Designing a minibinder against RimM

The target is ribosome maturation factor RimM: MELGQEATDDKRYVLVGRISGLYGVQGWLRVYSYTQPRNNILDYEPWYLQQNGAWQARRLRKGRVQGKGIVVALEGIDERDVAALWVGCEIAVHRDQLPPPQEGEYYWSDLIGLQVITLQGEVLGQVDRLLETGANDVLVVRGERERLLPFLMGMIVKQVDLQQGLLTVDWDPDF

The starting binder is: MEEALLKFMARVYANAVETGDKELYELLKRLFKQYVKYAKNKGVDYEEVIKEFWKYVKEAIKKRR

Here is the predicted structure of the unmutated complex.
């Protein structure tokens, strides 16, 4: 029997945002979206919020763009004191809820774990995580040592091969 | 690669100044330290690195208007 009802958290869940604050007194929440455009997060249902290491499904009752931000009302969260417990929580969806990536765009979950190799075939390590900068993201590559590579398609990142699990970079391994 | 890295770091700096994000400043310091070490090994003078960095910072700040 194969382990995993395919409920392994890393493969099924893709982070799409976080609860960034409170909105009003009736349990609405401010959301910081990782999607592009940011309001695409509202197209997914249900959302999954993590509490005590477990993902819990939450349906969106309502959601909208509010000024420069996004506010939502989630099932079961209808007063400020309850909503406050969720501030800081990551928001996920199942991988199969997401559209295929556009050319040159990649989900973070797809990049994590890729083997990073140079144009000369040297292995630098694997993508451990990404860092948001307000510009391009930074790949954190774990190998003999930690390296920080900006995700600049065409300039530093030359190829992303999700089928082979490879990320090819124009990078001096001594860097 | 070197030019792309300097331009990227300049954009990170501009974002850090605009937002006041201290974690972004720390990331920038790590990136810049690695770049300077690498540039020194390639014979590039530190003062030239700083000059080019600030040139790109000025450009990045203008584009944010």

Every structure and binding outcome here is a computed prediction, and none has been measured.

Is the binder predicted to bind more strongly with M to S at position 1, L to F at position 5 and Y to F at position 35? All three old residues touch the target's F175, with M1 and L5 also on its W171, and L5 on its P150 and I156. Yes, it appears to bind far more strongly, and all three mutations are kept. F5 rests on target P150, W171 and F175, F35 stays on F175, and S1 grazes target D170. A ring at position 5 plausibly suits this aromatic patch, though no single mutation can be credited.

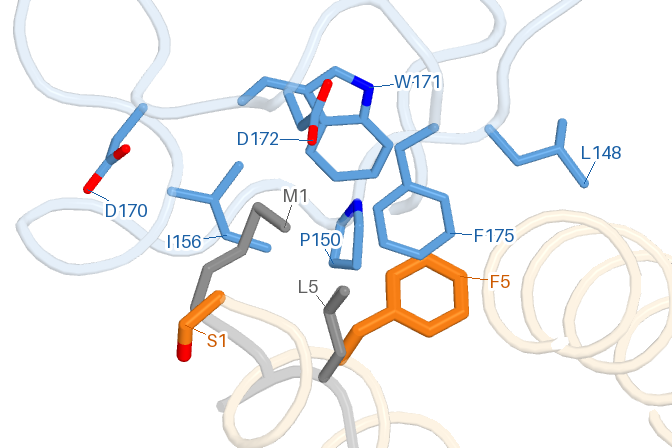
L to F at position 5 and M to S at position 1, with old side chains gray, new ones orange, and target residues including P150, W171 and F175 blue. Throughout, dashed lines are the polar contacts of just the one model drawn; only those that persist from model to model count as bonds in the text.

Is predicted binding lower or higher after A to I at position 4, N to D at position 15 and F to Y at position 35? On the target, A4 grazes L152 and M155, N15 hydrogen-bonds to the backbone of T133 and G134, and F35 touches F175. Neither; it essentially matches the best design so far, which stays. I4 reaches target M155 and I156, Y35 keeps F175, and D15 trades the backbone bonds for contact with target K68. Gains and losses may cancel.

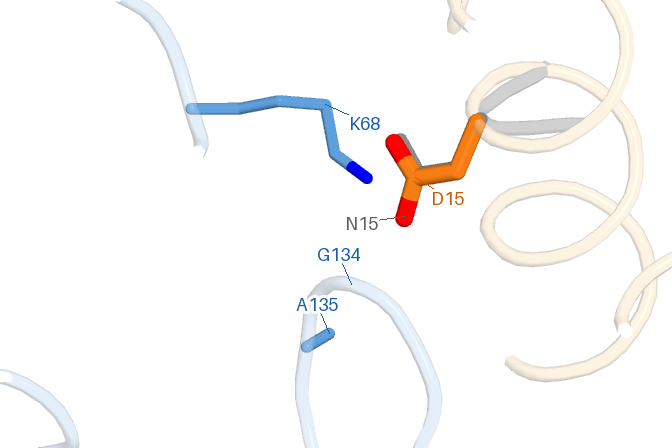
N to D at position 15 near target K68, G134 and A135, with the old binder laid onto the new pose.

In what direction, if any, would R to K at position 11, D to S at position 21 and K to Y at position 58 move modelled binding? Only R11 has a steady contact, a hydrogen bond to target N136. Downward, so the mutations are dropped. K11 loses that bond and only brushes target A135, while S21 and Y58 stay off the target. The contacts do not settle which mutation is responsible.

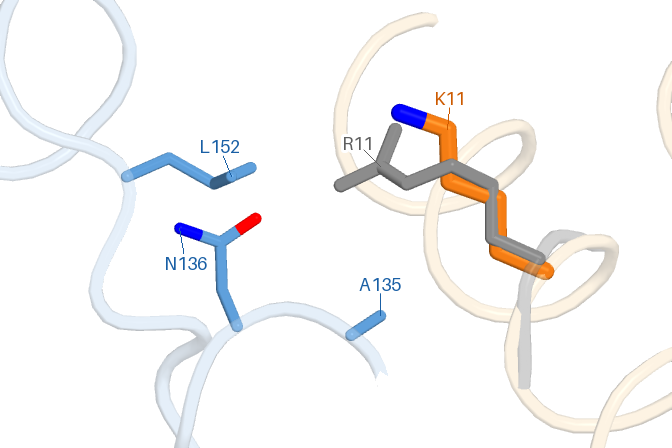
R to K at position 11, beside target A135, N136 and L152.

How do F to N at position 8, R to H at position 11 and D to I at position 21 change predicted affinity? F8 sits among target T133, N136, V138 and P150, R11 bonds to N136, and D21 has no steady contact. They probably lower it greatly and are discarded. No reliable bound arrangement emerges, perhaps because a small polar asparagine cannot fill the space of the phenyl ring.

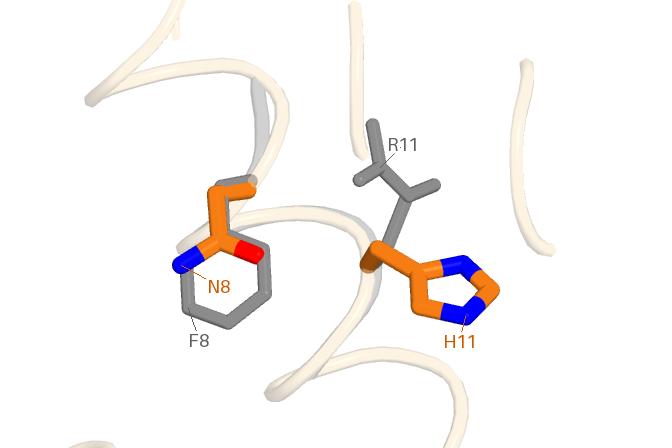
F to N at position 8 and R to H at position 11, with the old binder laid onto the new pose.

Is a design with R to K at position 11, D to S at position 45 and I to E at position 50 predicted to bind more strongly? R11 bonds to target N136, while D45 and I50 lie off the interface. Yes, slightly, and it becomes the best design so far. K11 again only brushes target A135, and the others make no steady contact. The N136 bond therefore looks dispensable, but the contacts do not explain the gain.

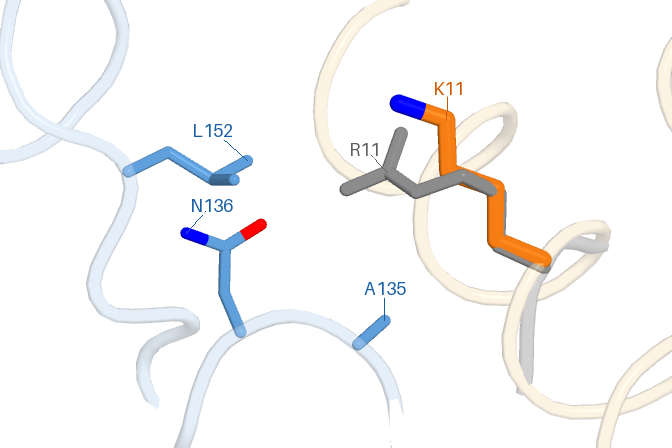
R to K at position 11, with target A135, N136 and L152.

Is computed binding lower or higher after E to L at position 3, N to S at position 41 and Y to E at position 46? None of these residues steadily touches the target. Slightly higher, and all three mutations carry forward. The new residues also stay off the target, but binder L31 now meets target V138, so the effect may be indirect.

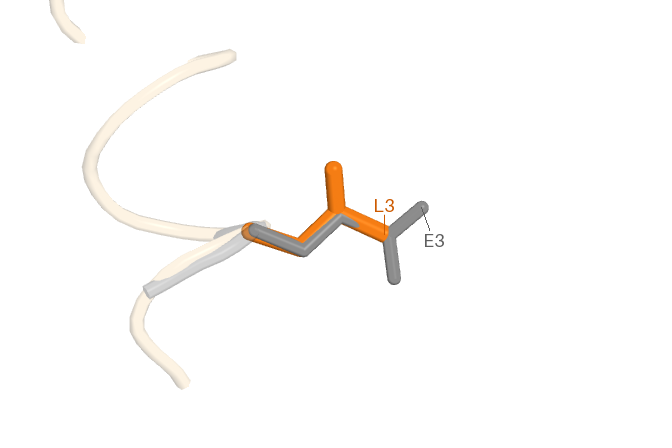
E to L at position 3, with no target residue close enough to draw.

In what direction would F to H at position 8, A to L at position 14 and A to E at position 60 move predicted binding? F8 now touches target L152 as well as T133, N136, V138 and P150; neither alanine has a steady contact. Sharply downward, and the design is set aside. The binder cannot be placed with confidence. Histidine keeps a ring, but may be too polar for this largely hydrophobic site.

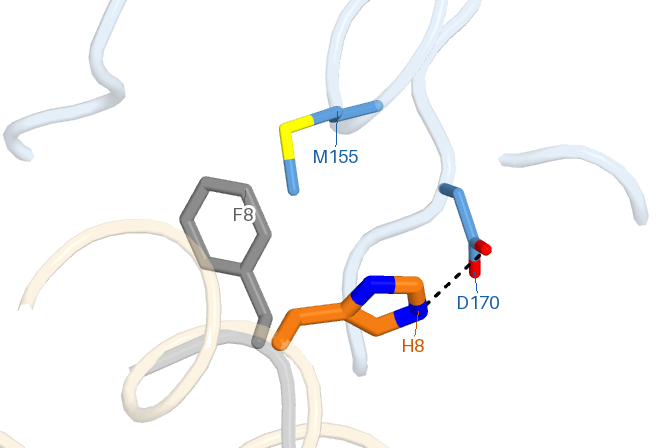
F to H at position 8 near target M155 and D170, with the old binder laid onto the new pose.

How do A to P at position 4, K to R at position 7 and F to H at position 8 change expected affinity? A4 leans on target M155, K7 has no steady partner, and F8 fills the site around target V138 and P150. They probably lower it greatly, and none is kept. The binding position is again uncertain. Histidine at position 8, shared with the previous design, is the likeliest cause.

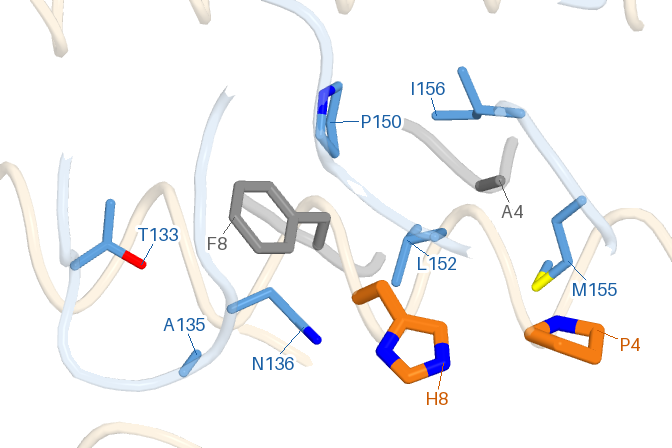
F to H at position 8 and A to P at position 4, near target T133, N136, P150 and M155.

Is the binder predicted to bind more strongly with S to R at position 1, V to T at position 12 and L to K at position 24? S1 now hydrogen-bonds to target D170, while V12 and L24 rest on target T133. No, it appears far weaker, and the design is dropped. R1 forms a salt bridge with D170 and K24 touches target E132 and T133, but T12 hardly reaches T133 and binder N15 loses its backbone bonds. Polar replacements may spoil the hydrophobic seat for this target loop.

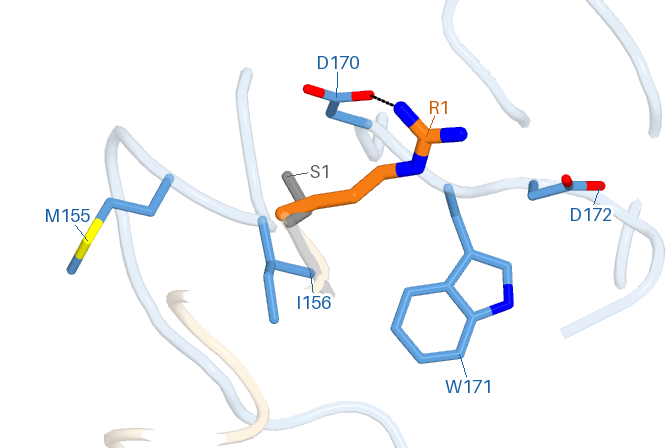
S to R at position 1, near target D170, W171 and D172.

Is modelled binding lower or higher after S to T at position 1, V to N at position 12 and Q to G at position 34? On the target, S1 bonds to D170, V12 touches T133, and Q34 lies against L148 and F175 while bonding to the L148 backbone. Much lower, so these are left behind. No dependable complex is predicted. Glycine removes a side chain and can loosen a helix, and asparagine makes position 12 polar; either could contribute.

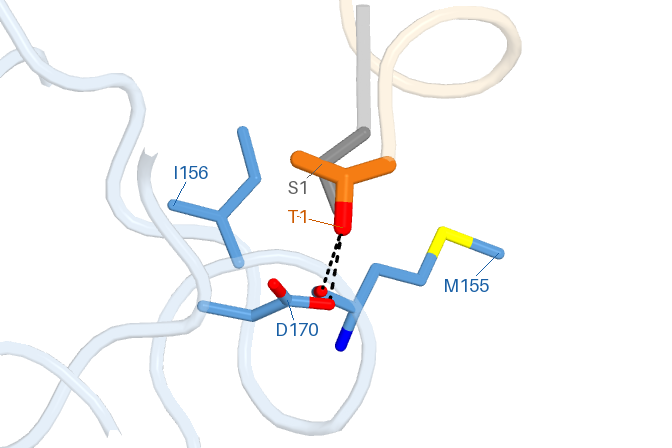
S to T at position 1, near target M155, I156 and D170.

In what direction would F to L at position 5, L to H at position 24 and L to S at position 31 move computed binding? On the target, F5 covers P150, W171 and F175, L24 meets T133, and L31 touches V138 and L148. Steeply downward, and the best design so far stands. The binder has no convincing placement, possibly because hydrophobic contact shrinks in three places at once.

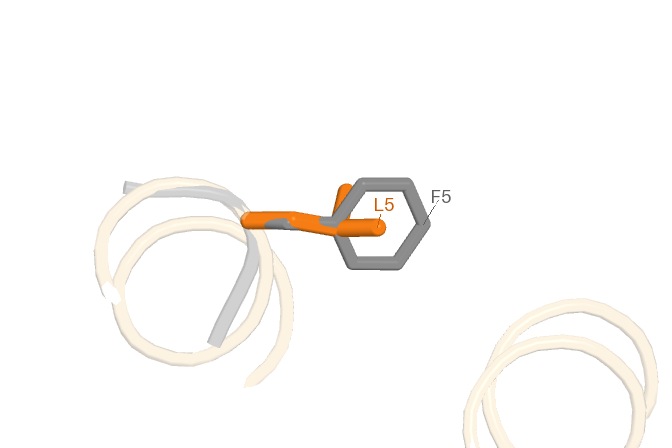
F to L at position 5, with the old binder laid onto the new pose.

How do A to V at position 4, Q to V at position 34 and F to I at position 35 change predicted affinity? A4 touches target M155, Q34 bonds to the backbone of target L148, and both Q34 and F35 meet target F175. They probably lower it greatly and are not kept. V4 adds target I156, and V34 and I35 still touch F175, but the backbone bond is gone and binder L27 and L31 lose target L131 and V138, respectively. Adjacent beta-branched residues may fit the second helix poorly.

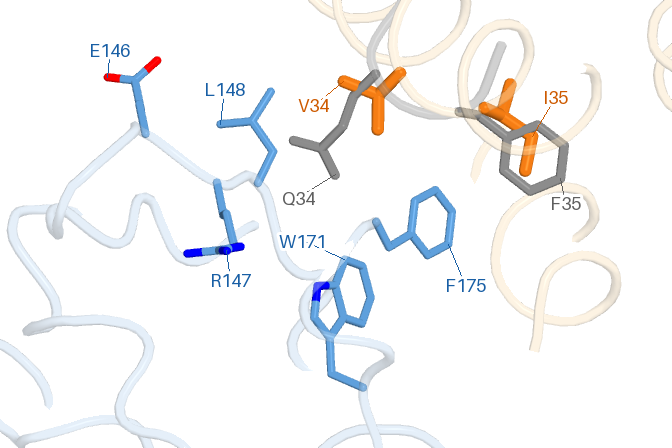
Q to V at position 34 and F to I at position 35, near target L148, W171 and F175.

Is a design with F to M at position 8, N to T at position 15 and Y to Q at position 38 predicted to bind more strongly? On the target, F8 sits by V138 and P150, N15 bonds to T133 and G134, and Y38 bonds to D172 while touching D174 and F175. No, it appears much weaker and is discarded. Its contacts cannot be read reliably. Even hydrophobic methionine may be a poor substitute for F8, although the other mutations could also explain the drop.

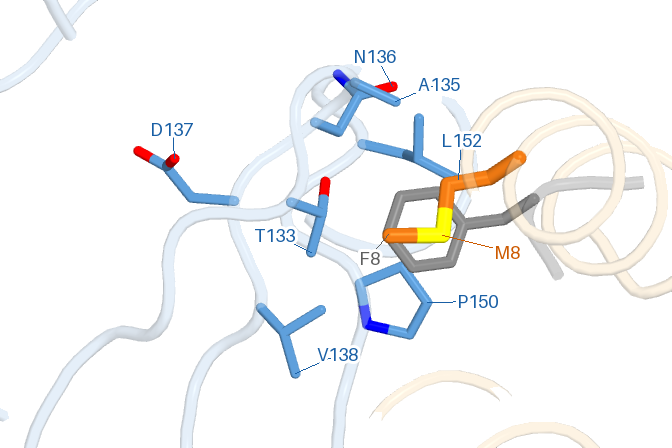
F to M at position 8, among target T133, N136, V138, P150 and L152.

Is expected binding lower or higher after S to M at position 1, K to A at position 29 and R to L at position 30? S1 bonds to target D170 and K29 has no steady contact. R30 forms a salt bridge with target E146 and touches L148, but lies near the target's positive R129. Neither; it is essentially the same, and nothing is adopted. M1 touches target W171, D172 and F175, while L30 only grazes L148. Relief from charge repulsion may offset the lost bridge.

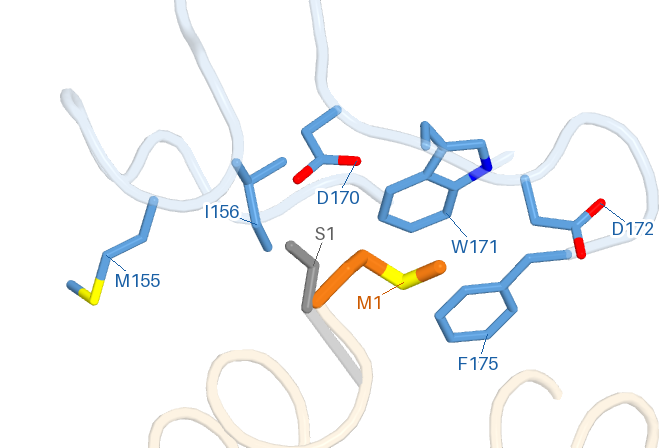
S to M at position 1, near target D170, W171, D172 and F175.

In what direction, if any, would A to P at position 4, K to A at position 29 and R to Q at position 30 move predicted binding? A4 touches target M155, K29 is off the interface, and R30 pairs with target E146. It stays about level, so the best design so far remains. P4 touches target M155 and I156, and Q30 gives up the bridge, which again seems optional. Proline is perhaps tolerated because it falls so near the start of the helix.

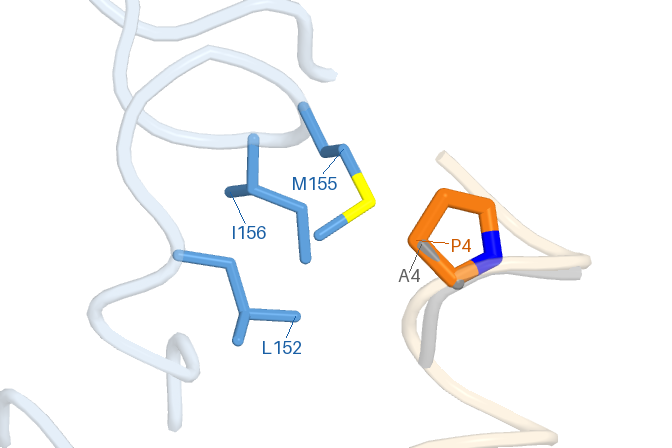
A to P at position 4, beside target L152, M155 and I156.

How do A to I at position 4, L to Y at position 24 and R to D at position 30 change modelled affinity? On the target, A4 meets M155, L24 meets T133, and R30 meets E146 and L148. They probably lower it and are dropped. I4 adds target I156 and Y24 bonds to the backbone of target G134, but binder N15 loses its bond to T133 and D30 scarcely reaches L148. Aspartate may be repelled by E146, or tyrosine may crowd the loop.

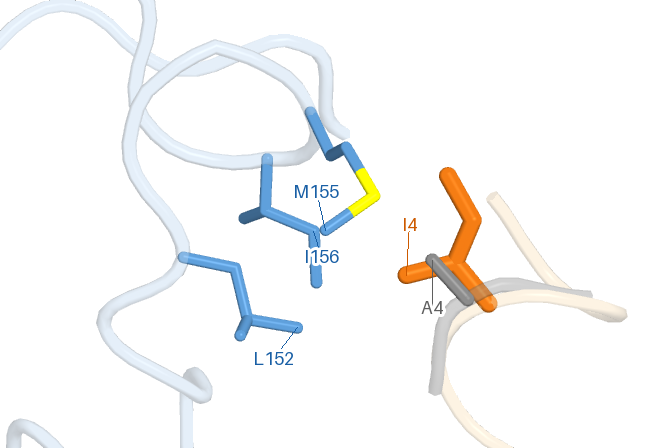
A to I at position 4, beside target L152, M155 and I156.

Is the binder predicted to bind more strongly with D to S at position 21, K to L at position 22 and S to T at position 41? None of the old residues holds a target contact. No, it appears comparable, and the mutations are not carried forward. The new residues also stay clear of the target, which probably explains the lack of effect.

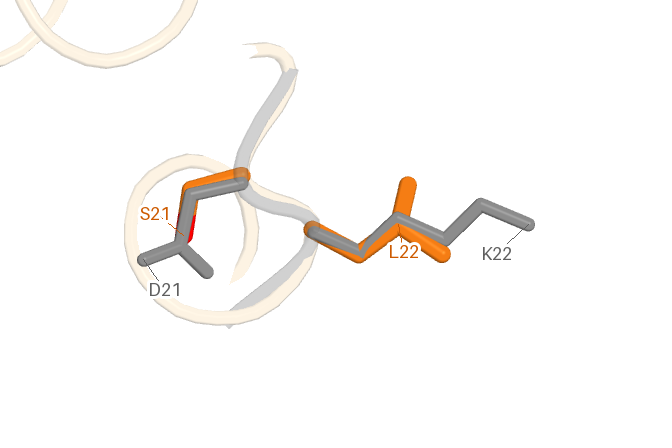
D to S at position 21 and K to L at position 22, with no target residue close enough to draw.

Is computed binding lower or higher after S to Y at position 1, R to Y at position 30 and Y to Q at position 38? On the target, S1 bonds to D170, R30 pairs with E146, and Y38 bonds to D172 while touching D174 and F175. Far lower, so the design is set aside. Y1 rests on target I156 and W171, binder F5 loses W171, Y30 touches only target L148, and Q38 keeps only F175. Y1 may displace F5, and losing the ring and hydrogen bond at position 38 may add to the cost.

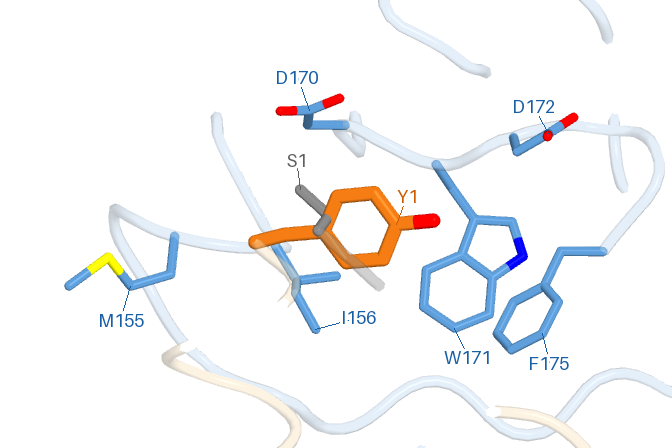
S to Y at position 1, near target I156, D170 and W171.

The best design overall is the sixth, predicted to bind far better than the start. It carries S1, F5 and F35 from the large gain, and L3, K11, S41, S45, E46 and E50 from the two slight ones.

Its sequence is: SELAFLKFMAKVYANAVETGDKELYELLKRLFKQFVKYAKSKGVSEEEVEKEFWKYVKEAIKKRR

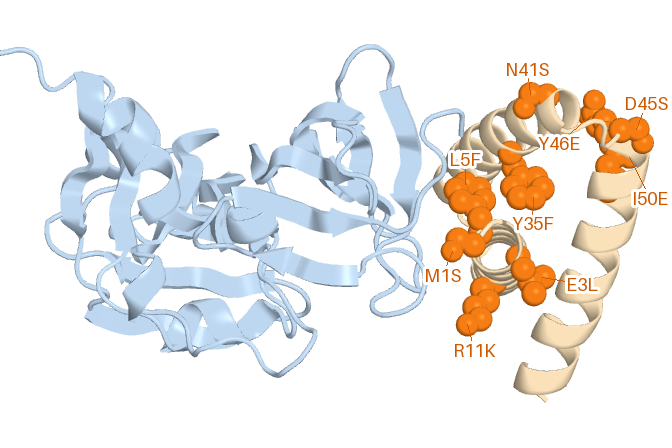
The whole final complex, with the target pale blue, the binder pale orange, and side chains that differ from the start as orange spheres.

What does this target want from a binder? The predictions favor an aromatic, hydrophobic face across two helices: F5 on target P150, W171 and F175, F8 in the site around target V138 and P150, and F35 and Y38 on F175. They also favor aliphatic V12 and L24 against target T133, with L27 and L31 on target L131, V138 and L148. Around this core, binder Q34 bonds to the L148 backbone, and Y38 and K42 engage target D172. Positions 1, 4, 11, 15 and 30 tolerate some substitutions.

The predictions most consistently disfavor replacing F8. Designs also fare worse with polar residues at 12, 24 or 31, aspartate at 30, or the loss of Q34 or Y38. Because the mutations come in groups, each of these preferences remains an inference.